The target is a DUF2538 domain-containing protein from Staphylococcaceae, a largely helical chain that may be one domain of a longer protein.

Target sequence: MRKSYDKVTNIHEMMDNLEELIKNSNQPKIENEYFYLNHEHKELYLSLRSYFSESENNPSVDAACYITAIPEIYEVVNIFDHIFPLDWINHNGKLSDEFKKLRPHMQYIALAAAEASNIKFNTRPALSLGMDYWNIEQLKVFWQYTIIRRKNAM

The binder is a nanobody, a single antibody domain that reaches its target through three loops, CDR1 to CDR3. Residues in both chains are numbered sequentially along the sequence shown.

Starting design: QVQLVETGGGLVQAGGSLRLSCAASGSLRRIIFMGWFRQAPGKEREFVATINVDLGVEYYADSVKGRFTISRDNGKNMVYLQMHSLKPEDTAIYYCAASSGGPSSDPDDYDYWGQGTQVTVSS

CDR2 lies at the centre of the modelled interface. Binder L55 sits among target F99, Y108, T123 and L129, while D54 forms a salt bridge with target R124 and also touches L129. N52 hydrogen-bonds to target Y108, V57 rests on target K100, and the Y59 side chain hydrogen-bonds to the K100 backbone and to Q107. From CDR1, R29 pairs with target D132, I32 covers Y133 and F33 meets P104. From CDR3, P103 also reaches P104.

Binding labels here come from scoring the interfaces of predicted structures, not from measurement. Whether any of these designs really binds is unknown.

### Trial 1: N52I + D54L + V57E

Three CDR2 residues change together. In the starting design, N52 hydrogen-bonds to target Y108, D54 pairs with R124 and touches L129, and V57 lies against K100.

The variant is a poorer predicted binder, so the starting design remains the incumbent. None of the three new side chains is placed reliably. One likely factor is that I52 and L54 cannot replace the polar contacts of N52 and D54, though the three effects cannot be separated.

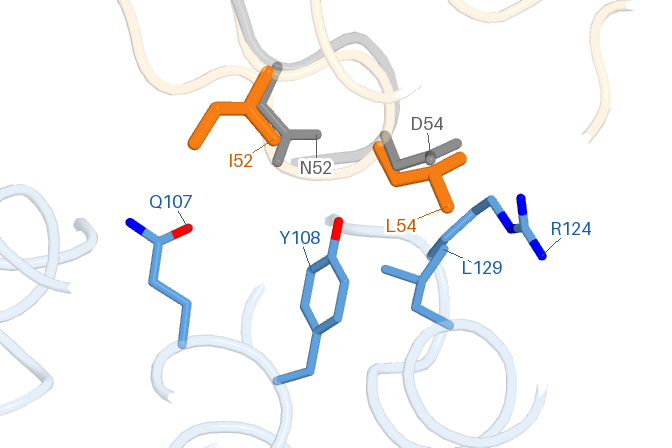
Close-up of N52I and D54L laid onto the starting design's pose, with old side chains gray, new ones orange and target Q107, Y108, R124 and L129 blue. Only one of the repeated predictions is pictured each time, with dashes for its possible hydrogen bonds; the discussion ignores those that don't recur across predictions.

### Trial 2: I32S

This single CDR1 substitution acts on I32, whose greasy side chain covers target Y133.

It is predicted to impair binding, and I32 stays. The model gives S32 no dependable position. Serine is small and polar, so it probably cannot replace isoleucine's hydrophobic contact with the tyrosine ring.

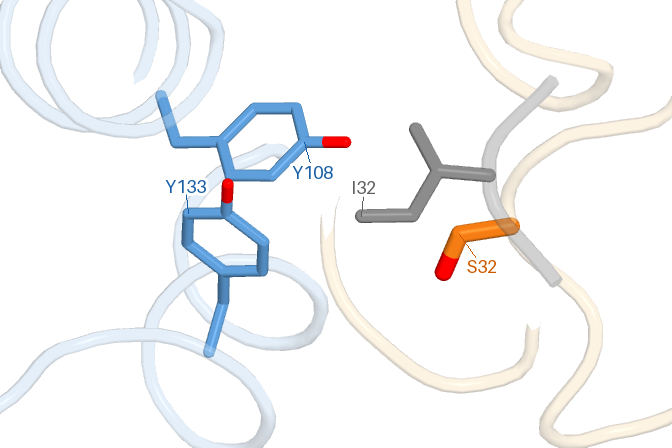
Close-up of I32S with target Y108 and Y133.

### Trial 3: D54G + L55P + G102S

Here D54 loses its whole side chain, L55 becomes a rigid proline, and G102 in CDR3, which only grazes target P104, gains a small polar group. L55 is the residue nested among target F99, Y108, T123 and L129.

The result is a predicted loss, and the incumbent is unchanged. No new residue settles into a reliable pose. Glycine has no side chain with which to pair with target R124, which may be part of the reason, but the trial does not isolate it.

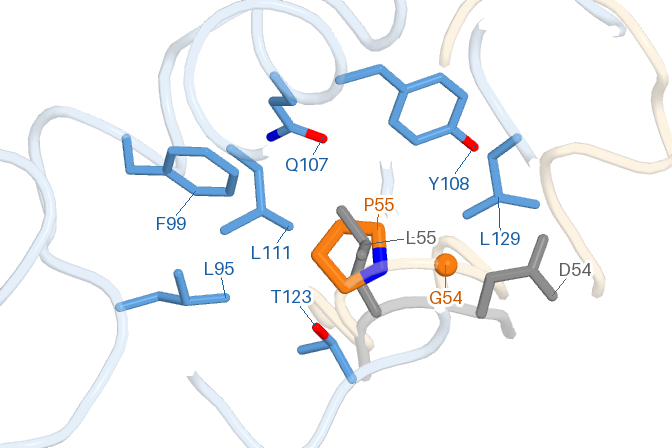
Close-up of D54G and L55P with target L95, F99, Q107, Y108, L111, T123 and L129.

### Trial 4: I32L + F33L + L55F + Y59Q

Four contact residues change at once: I32 against target Y133, F33 against P104, L55 in its hydrophobic surroundings, and Y59 with its hydrogen bonds to the K100 backbone and Q107.

The variant is a poorer predicted binder and is set aside. All four replacements lack a trustworthy placement. Most are conservative in polarity, which suggests that side-chain shape matters here as well as greasiness, but the blame cannot be divided.

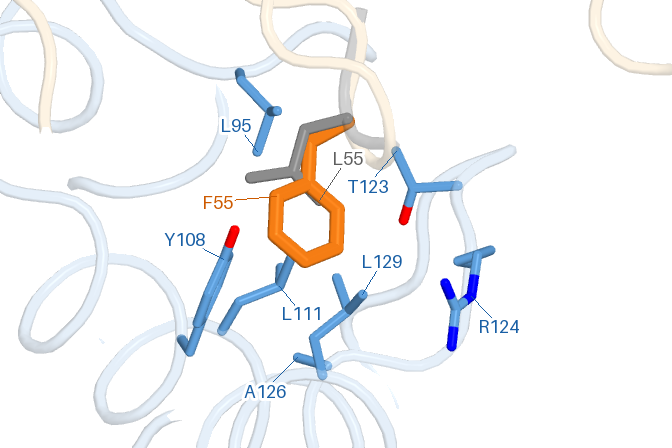
Close-up of L55F laid onto the incumbent's pose with target L95, Y108, L111, T123, R124, A126 and L129.

### Trial 5: L55Y + S100D + G101Y

L55 becomes a larger aromatic residue with a hydroxyl group. In CDR3, S100 lightly touches target Y133, and G101 lightly touches P104 and Y133; they become an acid and a bulky tyrosine.

Binding is again predicted to be impaired, and the starting design stays in place. None of the new side chains is positioned with confidence. Added bulk at 55 and 101 may be hard to accommodate, though the contacts do not show which change matters.

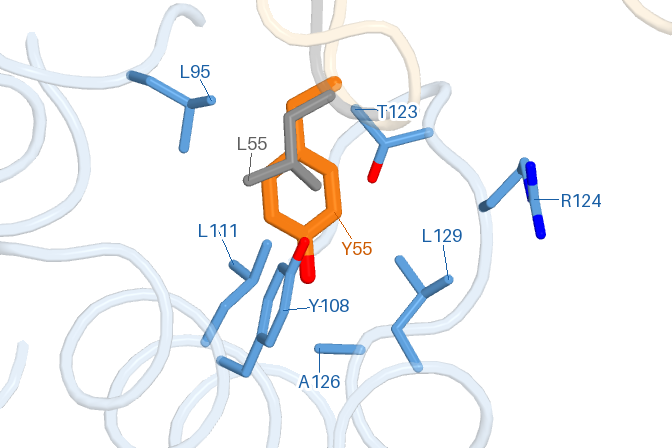
Close-up of L55Y with target L95, Y108, L111, T123, R124, A126 and L129.

### Trial 6: D54N + V57L + E58D

Again three CDR2 residues change. D54 holds its salt bridge with target R124, V57 touches K100, and E58 has no steady contact with the target.

This variant is a better predicted binder and becomes the incumbent, carrying all three substitutions forward. N54 hydrogen-bonds to target Y108 and R124 and still touches L129. L57 reaches L95 and F99 as well as K100. D58 forms a salt bridge with K100, and its backbone hydrogen-bonds to the same residue. Elsewhere, I32 gains P104 and L55 gains Q107, while L55 loses L129 and N52 loses its hydrogen bond to Y108. The larger hydrophobic side chain at 57 plausibly contributes, but the gain belongs to the set.

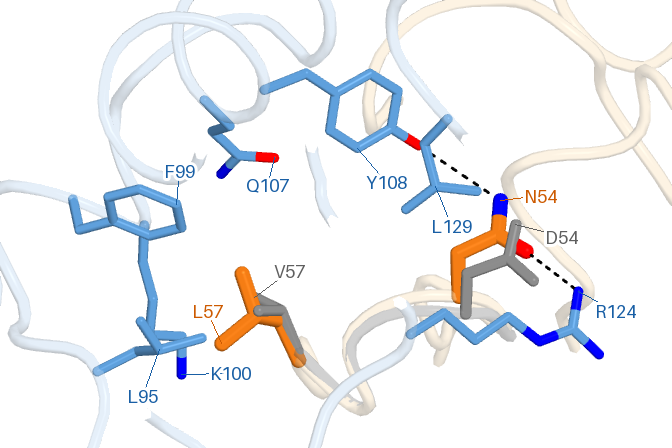
Close-up of D54N and V57L with target L95, F99, K100, Q107, Y108, R124 and L129.

### Trial 7: P103Q

In CDR3, binder P103 makes only slight contact with target P104. Glutamine replaces it with a longer, polar side chain.

There is a predicted gain, and Q103 joins the incumbent. Its new contact, with target R103, is also slight. A polar side chain may suit a charged neighbour better than proline does, but so light a touch explains little.

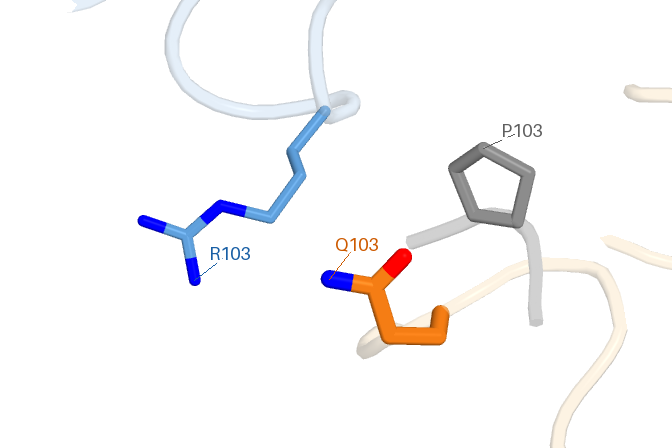
Close-up of P103Q, the old binder laid onto the new pose, with target R103.

### Trial 8: R30K

R30, in CDR1, has no steady contact with the target. Lysine keeps its positive charge.

Predicted binding is essentially unchanged, so the incumbent keeps R30. The K30 side chain does hydrogen-bond to the backbone of target D132, yet this adds no clear benefit. The preserved charge may be why so little shifts.

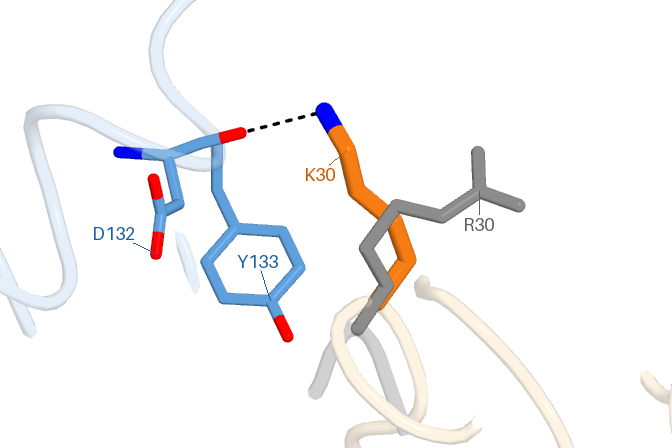
Close-up of R30K with target D132 and Y133.

### Trial 9: I32F

I32 now touches both P104 and Y133 of the target. Phenylalanine keeps the position hydrophobic but adds a bulky ring.

The predicted loss is large, and I32 is retained. F32 has no reliable pose. Since the greasy character is preserved, the likely problem is the ring's size or shape.

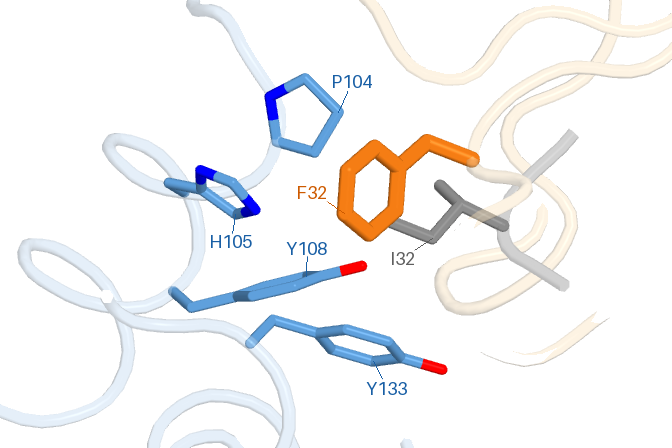
Close-up of I32F with target P104, H105, Y108 and Y133.

### Trial 10: L55F

L55 touches target F99, Q107, Y108 and T123. This time phenylalanine replaces it alone.

The variant is a poorer predicted binder, and the incumbent keeps leucine. Curiously, F55 is well placed and touches more of the target, adding L95, L111 and L129. Meanwhile Y59 loses its hydrogen bond to Q107. The bulkier ring may disturb its surroundings, a reminder that more contacts need not mean a better interface.

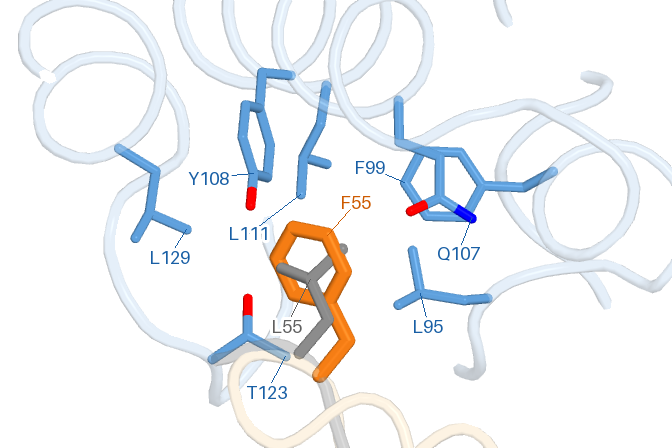
Close-up of L55F with target L95, F99, Q107, Y108, L111, T123 and L129.

### Trial 11: L57N

L57 lies against target L95, F99 and K100. Asparagine is of similar size but polar.

Binding is predicted to be much impaired, and L57 stays. N57 finds no dependable position. A polar amide is probably a poor partner for the hydrophobic L95 and F99.

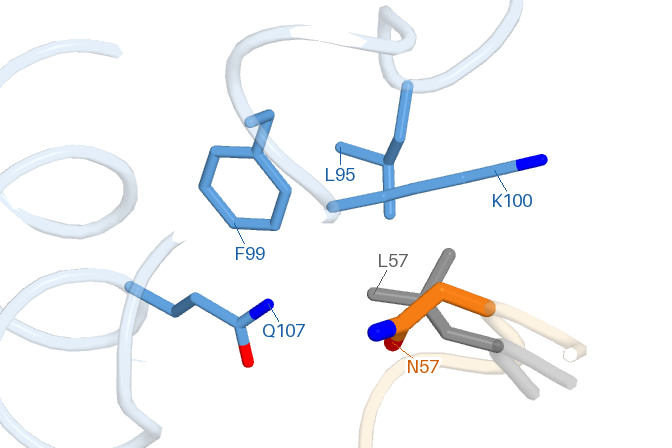
Close-up of L57N with target L95, F99, K100 and Q107.

### Trial 12: I32T + N54T + L57E + G101A

The changes span all three loops: I32 against target P104 and Y133, N54 with its hydrogen bond to R124 and contact with L129, L57 against L95, F99 and K100, and G101 just touching Y133.

The outcome is a large predicted loss, leaving the incumbent as it was. No replacement is confidently placed. Polar groups at 32 and 57 probably give up hydrophobic contact, although the separate contributions remain unknown.

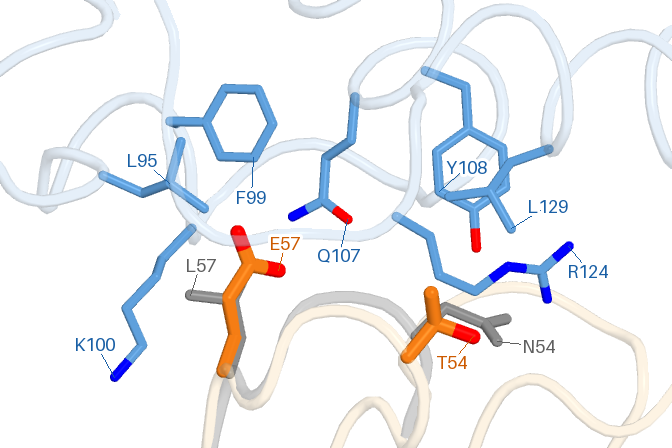
Close-up of N54T and L57E laid onto the incumbent's pose with target L95, F99, K100, Q107, Y108, R124 and L129.

### Trial 13: F33I + L55Q + Y59P + G101S

F33 meets target P104, and L55 sits among F99, Q107, Y108 and T123. Y59 touches K100 and hydrogen-bonds to its backbone and to Q107, while G101 brushes Y133.

This is a far poorer predicted binder, and none of it is kept. The new side chains have no settled poses. Proline cannot make the side-chain hydrogen bonds of Y59, which is one probable cost among several.

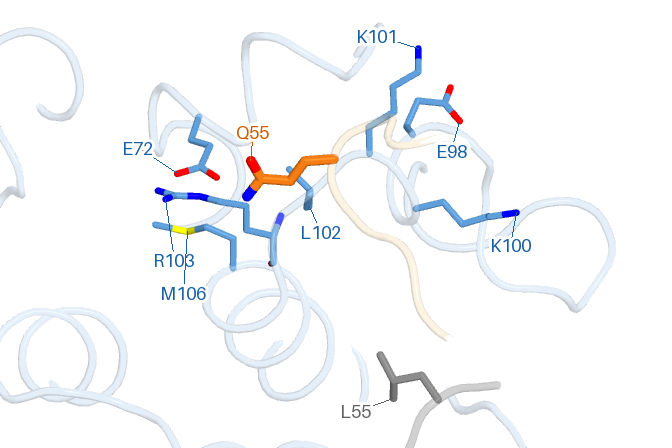
Close-up of L55Q laid onto the incumbent's pose with target E72, E98, K100, K101, L102, R103 and M106.

### Trial 14: N54D + Y59E + G102Q

N54, hydrogen-bonded to target R124 and touching L129, returns to the original aspartate. Y59 becomes an acid, and G102, lightly touching P104 and Y133, gains a long polar side chain.

Predicted binding falls sharply, and the incumbent stands. None of the three is reliably positioned. Acids near target R124 and K100 might look favourable by charge, so the contacts do not explain the size of the loss.

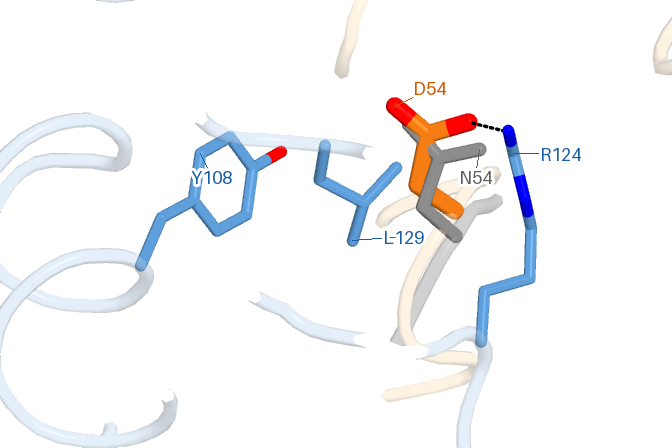
Close-up of N54D with target Y108, R124 and L129.

### Trial 15: N52Q

N52 has only faint contact with target Q107 and Y108. Glutamine carries the same amide group on a longer side chain.

The substitution is predicted to improve binding, and Q52 is carried forward. It hydrogen-bonds to both Q107 and Y108, and L55 gains contact with L111, while D58 loses its salt bridge with K100. The extra length probably lets the amide engage both neighbours.

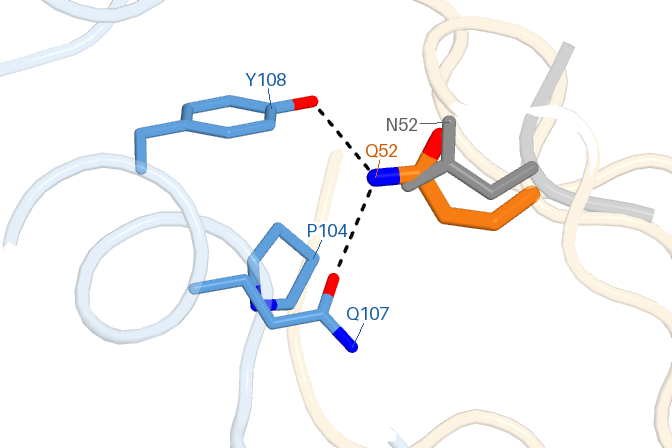
Close-up of N52Q with target P104, Q107 and Y108.

### Trial 16: R29G + R30K + Q103Y + S104E

In CDR1, R29 forms a salt bridge with target D132, which R30 touches faintly. In CDR3, binder Q103 lies against target R103, and S104 has no steady contact.

Together the four make a better predicted binder, and all enter the incumbent. G29 and K30 have no steady target contacts, so the D132 salt bridge is gone. Y103 still covers target R103, and E104 lightly touches K100. An aromatic ring beside arginine and an acid near lysine are both plausible pairings, but no single change can claim the gain.

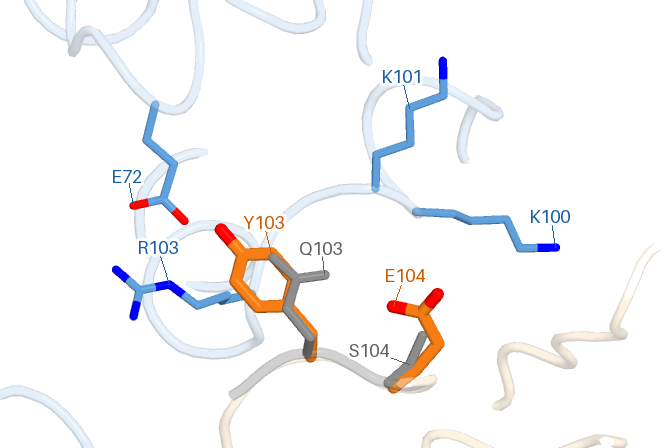
Close-up of Q103Y and S104E with target E72, K100, K101 and R103.

### Trial 17: F33I + L55D + Y103R

F33 touches target P104, L55 sits among F99, Q107, Y108, L111 and T123, and binder Y103 covers target R103.

The variant is a far poorer predicted binder, so the incumbent is unchanged. All three new side chains lack a credible pose. A charged D55 in largely hydrophobic surroundings and an arginine facing target R103 are both likely liabilities, though they are not separated.

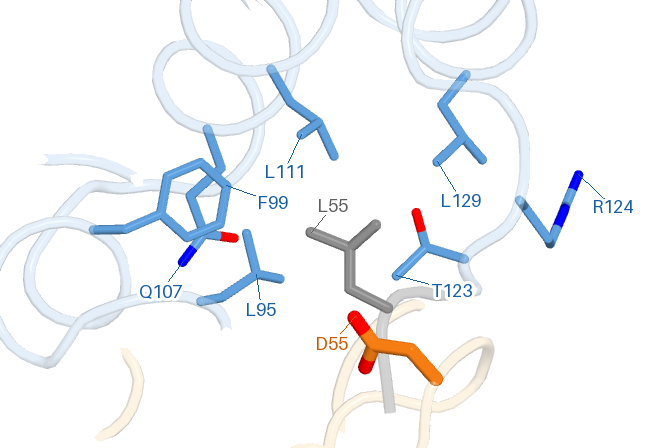
Close-up of L55D laid onto the incumbent's pose with target L95, F99, Q107, L111, T123, R124 and L129.

### The final design

The overall best is the variant from trial 16, a far better predicted binder than the starting design. It carries R29G + R30K + N52Q + D54N + V57L + E58D + P103Y + S104E.

Final design: QVQLVETGGGLVQAGGSLRLSCAASGSLGKIIFMGWFRQAPGKEREFVATIQVNLGLDYYADSVKGRFTISRDNGKNMVYLQMHSLKPEDTAIYYCAASSGGYESDPDDYDYWGQGTQVTVSS

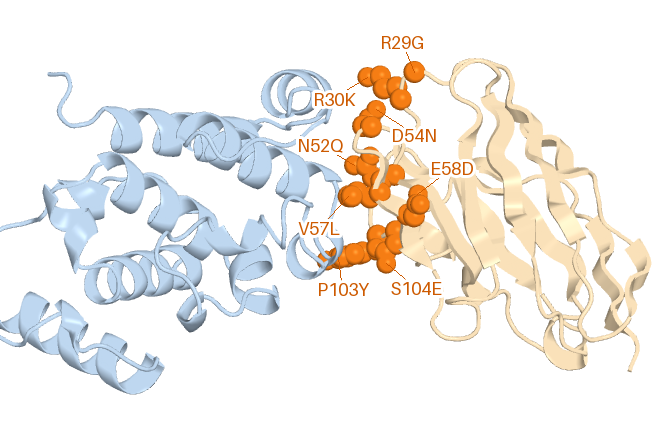
The whole final complex, with the target pale blue, the binder pale orange and the side chains that differ from the start shown as orange spheres.

### What this target wants from a binder

The predictions favor an interface led by CDR2. At 55 they favor leucine, set among target F99, Q107, Y108, L111 and T123. Phenylalanine alone is poorer there, and proline, tyrosine, glutamine and aspartate all appear in losing combinations. At 57, leucine suits L95, F99 and K100; asparagine alone costs a great deal, and glutamate fares badly in company.

Around this greasy core, polar side chains of the right length help. Q52, supported by a single substitution, reaches Q107 and Y108. N54 bonds to Y108 and R124, but its advantage over aspartate is seen only alongside other changes. Y59 is worth keeping for its bonds to Q107 and the K100 backbone, since every variant that replaces it loses, always in company. D58 arrives in a winning set, so its own value is uncertain.

In CDR1, I32 fits P104 and Y133: serine and phenylalanine each lose on their own. F33 also looks worth keeping, though it is never tested alone. The salt bridge from R29 to D132 seems dispensable within the combination that removes it. In CDR3, glutamine improves on proline at 103, and tyrosine belongs to a later winning set; arginine, facing target R103, appears only in a loss. Changes at 100, 101 and 102 never accompany a gain, so leaving them alone is the cautious choice.

Above all, the predictions advise against polar or charged groups at 55 and 57, extra bulk at 32 and 55, and judging a substitution by its number of contacts alone.